The binder, a 113-residue nanobody, covered a surface of helices and adjoining loops on the UPF0235 protein DCG48_13125 from Alphaproteobacteria. This site combined hydrophobic side chains, exposed backbone and several charged residues.

Target sequence: MAGPFAPTAGGLSVRLRLTPGGRANRIEGVIPDADGGRVLKAQVTAAPEKGKANQALVKMLAKEWGIAKSGIEVVQGQTARNKTLLIRGDGAALAEAMTNWCKTKGWSFND

Starting binder sequence: DVQLVESGGGLVQPGGSLRLSCAASESSSSLNLMAWYRQGPGEQRELVAVIMNEEPLNYADSVKGRFTISRDNAKNMVYLLMSNLRPEDTAVYYCNRVDLGPWGQGTQVTVSS

Co-folded model of the target and the binder:
């Protein structure tokens, strides 16, 4: 898997590693994963307890990407640092937009 | 739910220009990732251009160099400037959020000699 974004029938699958209880709410970039793929790395100040970090993550991403919070769902890893999110929408358009968004940030998933 | 209204379409000769407008009923940070789509006669709706905030992110290969997507945040407007129009650009043009809200009625662009 080359990058953190994969189109699906319902939208876009996003692989992400979240650090709860950090010093700031921020999206930190794209990093390698243990399985040889890439994940989006993010940090939130919210504590890891019962959904608080996930809610802060969704809020931050929705604001960054300019999409509705209700369109972002944690579909795997609700209690884990490695998560899979689903962004509802046009999956192919979302994948291309998110890839180009990473380029504007200087984040690459290719060498 | 934000309502999007497309306007600015019309009949134009090949080589001509049009500017399409997309008005949102309210300003919101959830409207920063926007796109224009088009659907020609008997065709599926296709992506034309994508903008995040005021930065164009992508254009369909068929329109690169001829179309420009832009955004005026003060007016809460997204635009599609179409130049050097061709008959194959004839379509109903729609704006939408890339995470897909309700579709508007669209605006018809007809390029005919």
């Amino acid at each position: 898997m080359a990058g953190p974004f994969a189109p699906t029938a319902g939208g876009l699958s996003v692989r992400l590693r979240l650090t709860p209880g950090g010093r700031a709410n921020r999206i930190e970039g794209v990093i390698p994963d243990a399985d040889g793929g890439r994940v989006l790395k993010a940090q939130v100040t919210a504590a890891p307890e019962k959904g608080k970090a996930n809610q802060a993550l969704v809020k931050m991403l929705a604001k960054e990407w300019g999409i509705a919070k209700s369109g972002i769902e944690v579909v795997q890893g609700q209690t884990a640092r490695n998560k899979t999110l689903l962004i509802r929408g046009d999956g192919a358009a979302l994948a291309e937009a998110m890839t180009n968004w990473c380029k504007t940030k200087g984040w690459s998933f290719n060498d | 739910d934000v309502q999007l209204v497309e306007s600015g379409g019309g009949l134009v000769q090949p080589g001509g220009s049009l500017r399409l407008s997309c008005a949102a009923s309210e300003s919101s940070s959830s409207l920063n990732l926007m796109a224009w789509y088009r659907q020609g006669p008997g065709e599926q709706r296709e992506l034309v251009a994508v903008i995040m905030n005021e930065e164009p992110l992508n254009y369909a290969d068929s329109v690169k160099g001829r179309f420009t997507i832009s955004r005026d945040n003060a007016k809460n407007m997204v635009y599609l400037l179409m130049s050097n129009l061709r008959p194959e650009d004839t379509a109903v043009y729609y704006c939408n959020r890339v995470d897909l809200g309700p579709w508007g009625q669209g605006t018809q662009v007809t390029v005919s000699s």

All structures and binding effects were computed rather than measured. Numbering is sequential along each chain, not by an antibody scheme.

Initially, CDR1 lay along the target loop at Gly66 and Ile67, CDR2 against the helix bearing Glu96, Ala97, Asn100 and Trp101, and CDR3 across Arg88 to Asp90. Framework Tyr37 hydrogen-bonded to target Asp90, and framework Leu47 rested on target Ala93. Each candidate introduced swaps into the parent sequence, the best binder so far, and was compared with it.

The first candidate, N58F, replaced a CDR2 asparagine that lay against target Glu96 and hydrogen-bonded to it. Its affinity was estimated to be much higher than that of the parent sequence, and the swap was kept. Phe58 gave up the hydrogen bond but stayed against Glu96, while binder Ser30, Leu33 and Leu57 gained contacts with target Ala68, Gly66 and Trp101, respectively. The ring may have covered the glutamate's aliphatic stem better and helped seat the neighbouring loops.

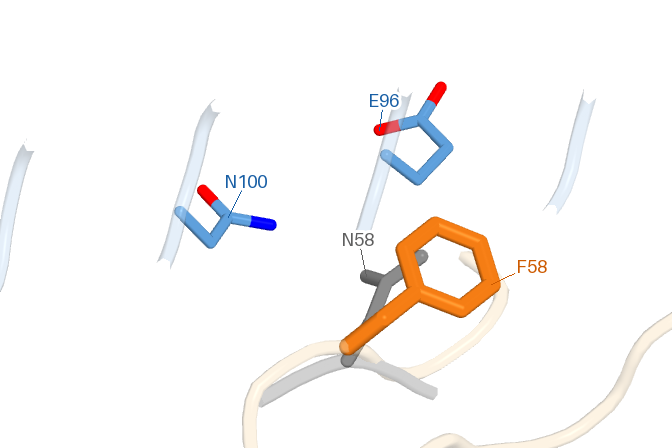
N58F beside target Glu96 and Asn100, with the old side chain gray, the new one orange and target residues blue. In every panel, a dashed line is a polar contact in that particular model; the text counts only contacts that most of the models share.

D99L altered a CDR3 aspartate that touched target Ile67, hydrogen-bonded to the Ala68 backbone and bonded through its own backbone to Arg88. Predicted binding deteriorated sharply. Leu99 retained only the Ile67 contact, and binder Asn32 and Leu33 lost their backbone bonds to target Gly66. The carboxylate may have anchored the binder along this loop, a job a hydrocarbon side chain could not take over.

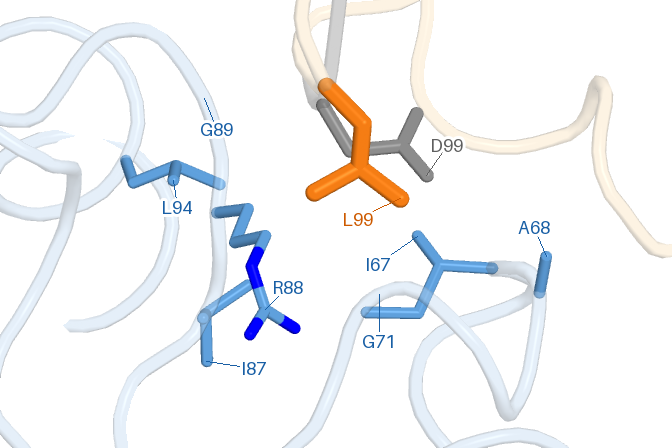
D99L near target Ile67, Ala68 and Arg88.

N32S shortened a CDR1 residue that leaned on target Gly66 and shared a backbone hydrogen bond with it. The modelled complex was likely no different in strength, and the parent sequence was retained. Ser32 kept the bond without the packing, suggesting that the asparagine side chain contributed little.

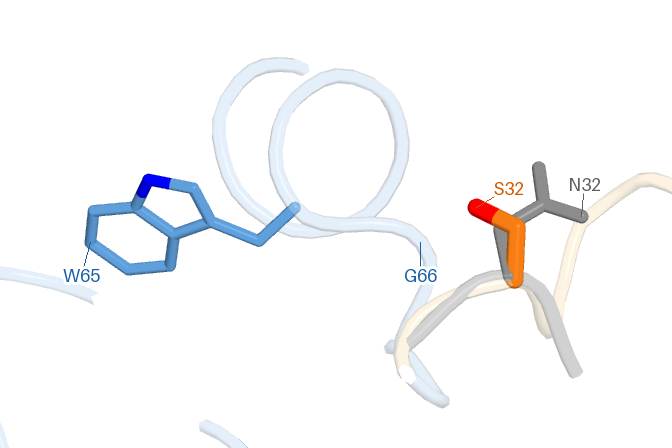
N32S beside target Trp65 and Gly66.

L57Y+D99L combined the earlier aspartate swap with replacement of binder Leu57, which contacted target Ala97, Asn100 and Trp101 and bonded through its backbone to Asn100. The candidate was predicted to be a far worse binder. It could not be placed reliably on the target, so no contacts were assigned. Because D99L alone had been damaging, the tyrosine's effect remained unresolved.

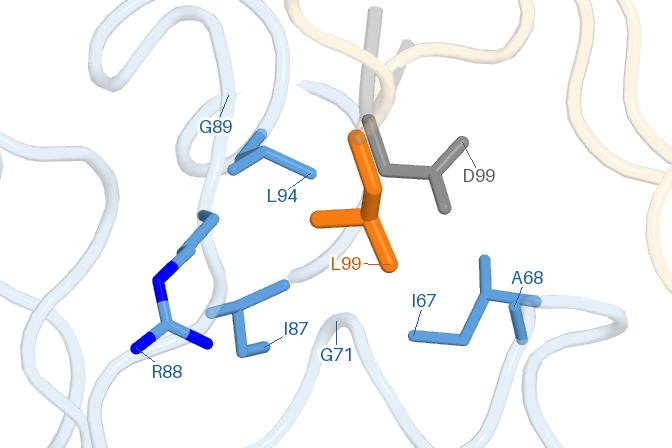
The D99L swap of this pair, near target Ile67, Ala68 and Arg88.

M52A truncated a CDR2 methionine resting against target Trp65 and Trp101. Computed affinity sank far below that of the parent sequence. No dependable binding arrangement emerged, but alanine was presumably too short to cover the hydrophobic tryptophan rings.

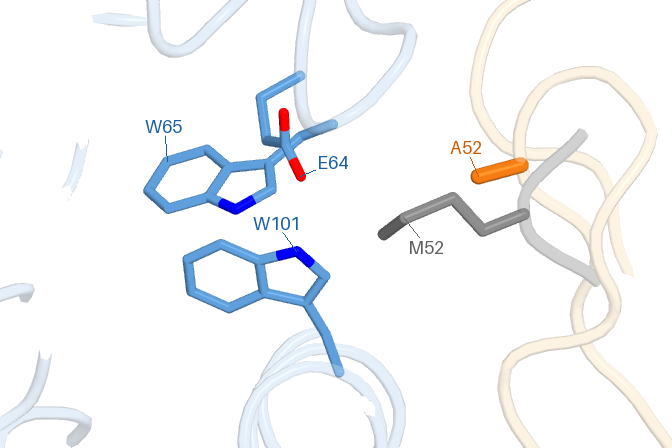
M52A with target Glu64, Trp65 and Trp101.

L31G removed the side chain of a CDR1 residue that only grazed target Gly66. Affinity was estimated to be lower than that of the parent sequence. Gly31 grazed the same residue, so the contacts did not explain the loss; added loop flexibility was one possibility.

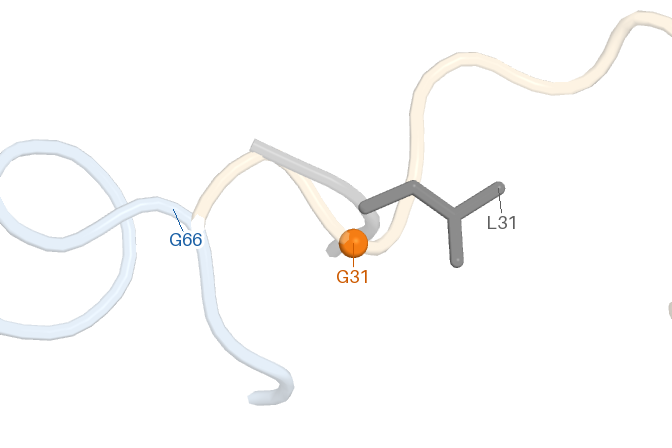
L31G near target Gly66.

L57D put a carboxylate where the binder's leucine had covered target Ala97, Asn100 and Trp101. Binding deteriorated markedly in the prediction. Asp57 touched and hydrogen-bonded to Asn100 but left Ala97 and Trp101, and binder Glu55 lost contact with target Thr104. A charge, which is costly to strip of water, probably suited this largely nonpolar patch poorly.

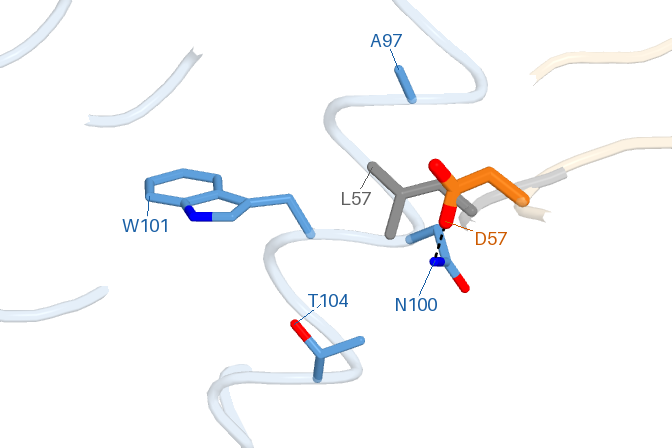
L57D facing target Ala97, Asn100, Trp101 and Thr104.

N32G+E55L changed both the binder asparagine at target Gly66 and the CDR2 glutamate lying on target Thr104. The complex was predicted to be tighter, and this candidate became the parent sequence. Gly32 preserved the backbone bond, Leu55 stayed on Thr104, and binder Asn53 gained a hydrogen bond to the backbone of target Glu64. Glycine may have eased the loop's fit, or leucine may have better matched the threonine methyl group, but neither swap was tested alone.

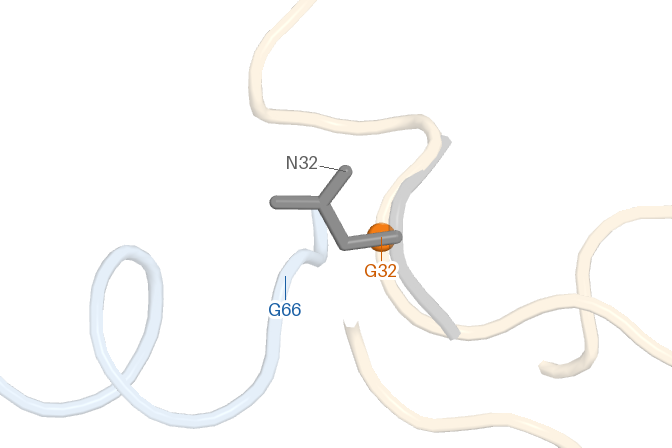
The N32G swap of this pair, beside target Gly66.

L33W+R97K enlarged binder Leu33, which touched target Ile67 and shared a backbone bond with Gly66, and replaced binder Arg97, near the like-charged target Arg88. The calculation marked it as a much worse binder. Trp33 reached target Trp65, Ala97, Met98 and Trp101 and bonded to the Trp65 backbone, while Lys97 found no steady partner. The leucine's contacts disappeared, as did those of binder Ser30, Asn53 and Asp99 with target Ala68, Glu64 and Ile67. The bulky ring may have displaced the surrounding loops, although the swaps' effects could not be separated.

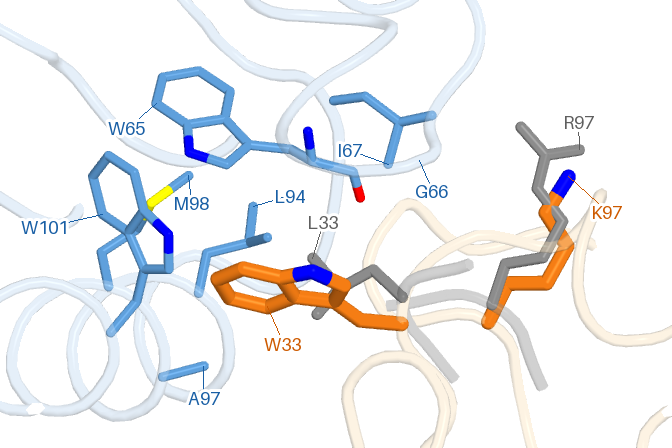
L33W+R97K with target Trp65, Gly66, Ile67, Ala97, Met98 and Trp101.

L33G stripped the side chain from the same leucine at target Gly66 and Ile67. Predicted affinity fell below that of the parent sequence. Gly33 merely brushed those residues, and binder Ser30, Met52 and Val98 lost contact with target Ala68, Trp101 and Ala93. Leucine apparently supplied enough bulk to support its neighbours without crowding them.

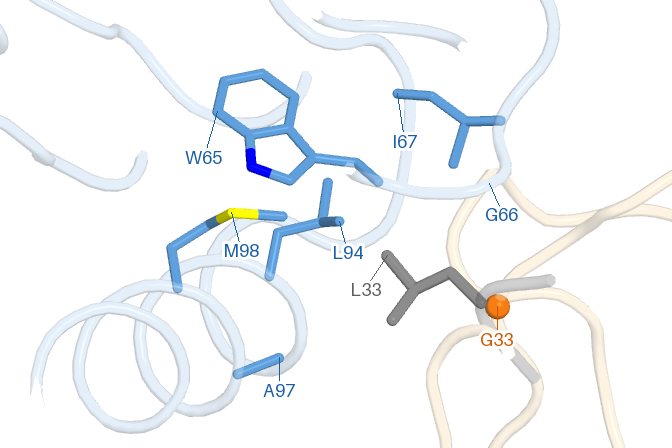
L33G with target Trp65, Gly66, Ile67 and nearby helix residues.

G32D+R97Y replaced the binder glycine bonded to the backbone of target Gly66, along with the arginine near target Arg88. Estimated affinity was far lower than that of the parent sequence. Asp32 lost the bond, Tyr97 made no lasting contact, and the binder's contacts from Ser30 to target Ala68, Asn53 to target Glu64 and Asp99 to target Ile67 again disappeared. Both candidates lacking Arg97 shared these losses, hinting at a structural role for it, but each also carried a CDR1 swap.

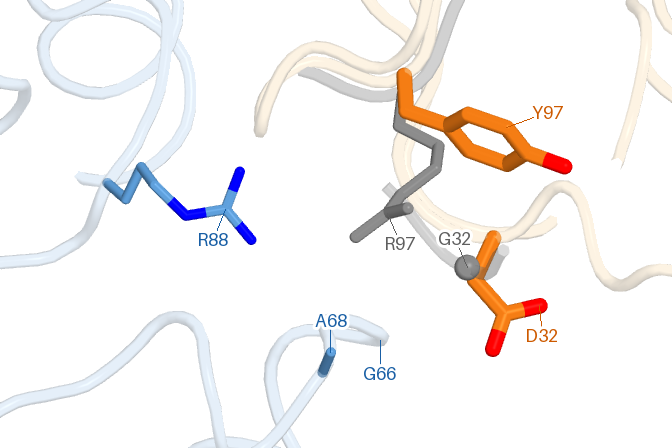
G32D+R97Y with target Gly66, Ala68 and Arg88.

L31I exchanged the leucine skimming target Gly66 for its isomer. Predicted binding held steady, and the swap was not kept. Ile31 remained just as peripheral, suggesting that exact shape mattered little here.

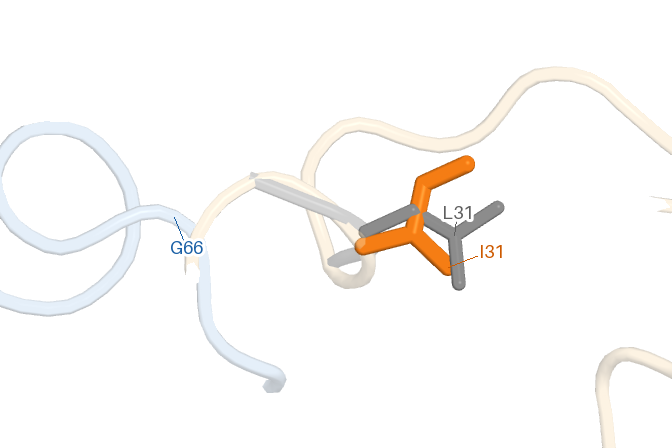
L31I near target Gly66.

S30L enlarged a CDR1 serine that sat against target Ile67 and Ala68. The modelled complex was about as tight as before, leaving the parent sequence unchanged. Leu30 made no persistent contact, and binder Asp99 left target Ile67, so these contacts appeared dispensable.

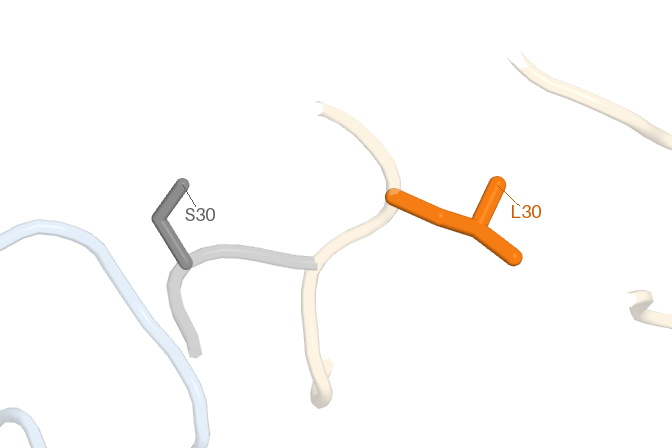
S30L, with the previous binder laid onto the new pose.

S29H+L31F changed two marginal CDR1 residues, Ser29 at the edge of target Gly66 and Ile67, and Leu31 beside Gly66. This was predicted to be a neutral change and was not adopted. His29 had no stable contact and Phe31 only skimmed Gly66, consistent with room for larger side chains at the rim.

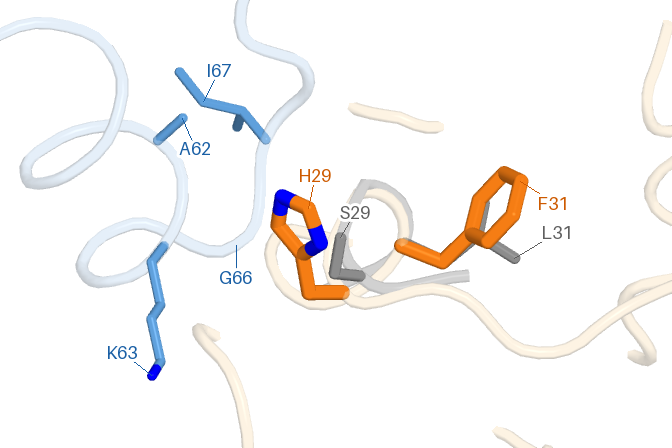
S29H+L31F with target Ala62, Lys63, Gly66 and Ile67.

M52L+L57I altered the binder methionine on target Trp65 and Trp101 and the leucine on target Ala97, Asn100 and Trp101. Computed affinity stayed level with that of the parent sequence, which was retained. Leu52 reached both tryptophans, while Ile57 kept only Ala97 and the backbone bond to Asn100. Binder Leu33 gained target Ala97, and binder Asn53 lost its bond to target Glu64. Similarly sized aliphatic residues seemed to provide equivalent coverage.

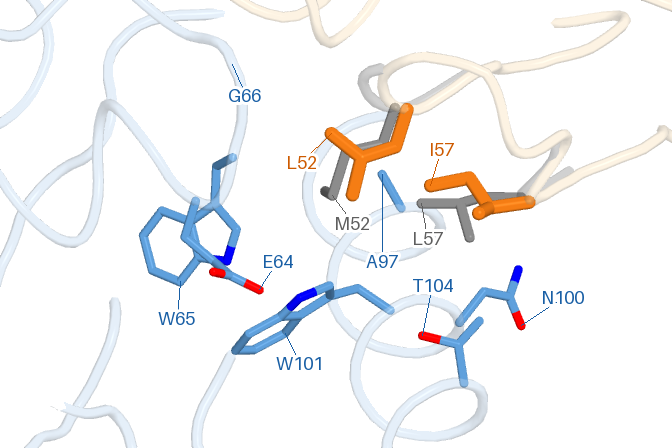
M52L+L57I with target Trp65, Ala97, Asn100 and Trp101.

G101P replaced a CDR3 glycine that had no steady contact with the target. Affinity was estimated to be higher than that of the parent sequence, and the swap was carried forward. Pro101 likewise had no steady partner, but its neighbours shifted: Asp99 moved from target Ile67 to Asp90, Leu100 moved from target Asp90 to Arg88, and Val98 left target Ala93. Proline restricts the backbone and may have held CDR3 in a favourable shape.

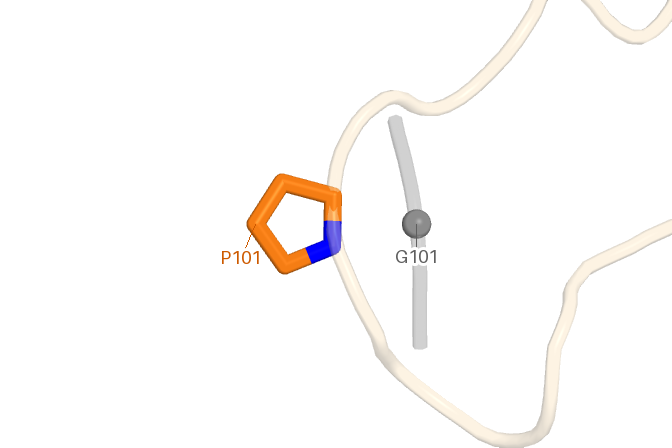
G101P, with no target residue close enough to be drawn.

L100G removed the CDR3 side chain lying across target Arg88 and Gly89. Predicted binding deteriorated. Gly100 made no stable contact, binder Asp99 returned from target Asp90 to Ile67, and binder Val98 regained target Ala93. Lost packing and a more mobile loop were both plausible causes.

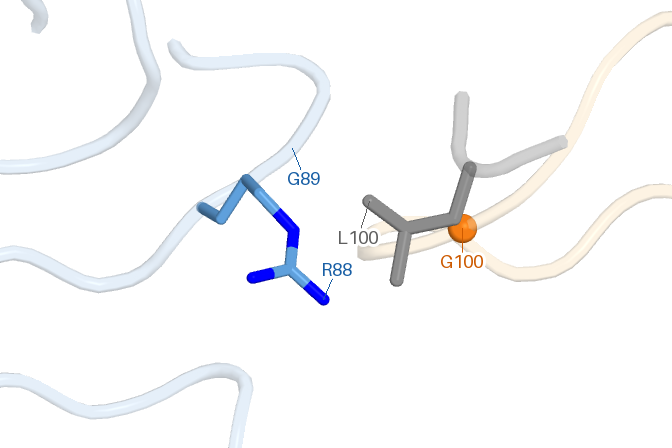
L100G beside target Arg88 and Gly89.

L55F+F58Y enlarged binder Leu55, by then only lightly touching target Thr104, and added a hydroxyl to the ring on target Glu96. The result was a far worse predicted binder. Phe55 had no steady contact, Tyr58 remained on Glu96, and binder Ser30 lost target Ala68. These modest changes neither explained so large a drop nor singled out either swap.

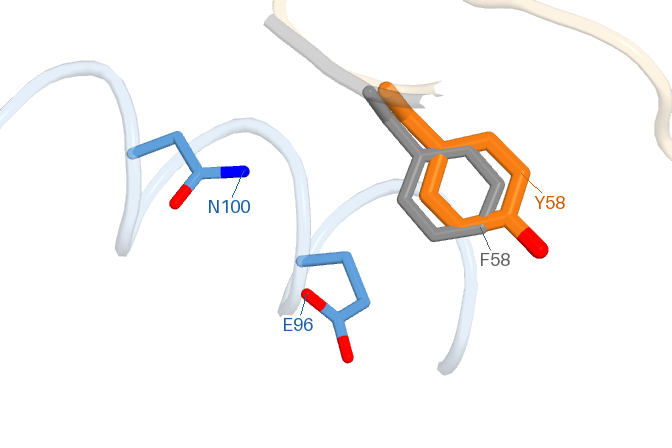
The F58Y swap of this pair, with target Glu96 and Asn100.

L31V shortened the leucine at the fringe of target Gly66. The change was computed to be neutral and was not kept. Val31 still brushed Gly66, although binder Ser30 lost target Ile67. Of the residues tried at position 31, only glycine had lowered predicted affinity, pointing to a role in loop stability.

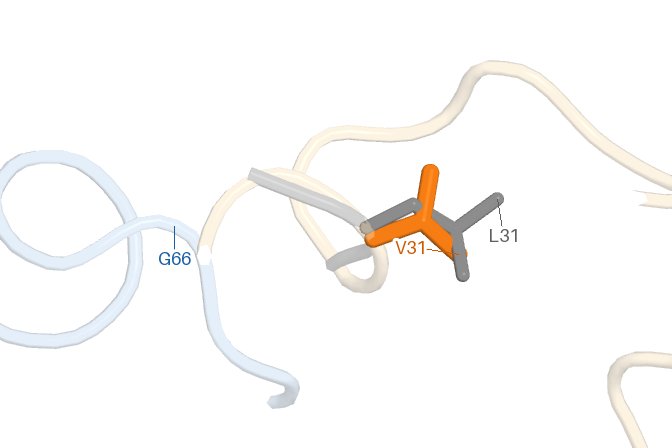
L31V near target Gly66.

The best design overall carried N32G+E55L+N58F+G101P. It was predicted to bind far better than the starting design, and its interface was modelled with confidence.

Final binder sequence: DVQLVESGGGLVQPGGSLRLSCAASESSSSLGLMAWYRQGPGEQRELVAVIMNELPLFYADSVKGRFTISRDNAKNMVYLLMSNLRPEDTAVYYCNRVDLPPWGQGTQVTVSS

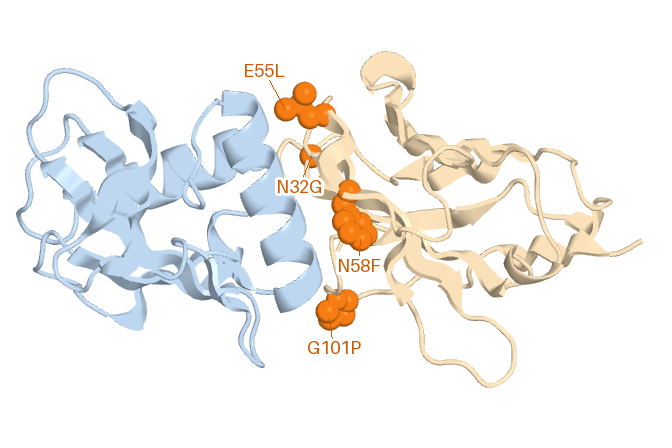
The final complex, with the target pale blue, the binder pale orange and side chains that differ from the start as orange spheres.

Taken together, the predictions favoured hydrophobic coverage of the target's helical surface: phenylalanine at binder position 58 against target Glu96, methionine or leucine at 52 against the tryptophans, and leucine or isoleucine at 57 against target Ala97. At target Gly66 and Ile67, they favoured backbone hydrogen bonds from a small, uncharged residue at binder position 32 and from leucine at 33, with the benefit of Gly32 seen only alongside Leu55. In CDR3, they favoured Asp99, Leu100 over target Arg88 and Gly89, and Pro101 behind them. Binder positions 29 to 31 tolerated several substitutions.

The predictions argued against glycine at binder positions 31, 33 or 100, alanine at 52, aspartate at 57 and leucine at 99. Tryptophan at 33, aspartate at 32, replacement of Arg97, phenylalanine at 55 and tyrosine at 57 or 58 appeared only in unfavourable pairs, so their individual costs remained uncertain.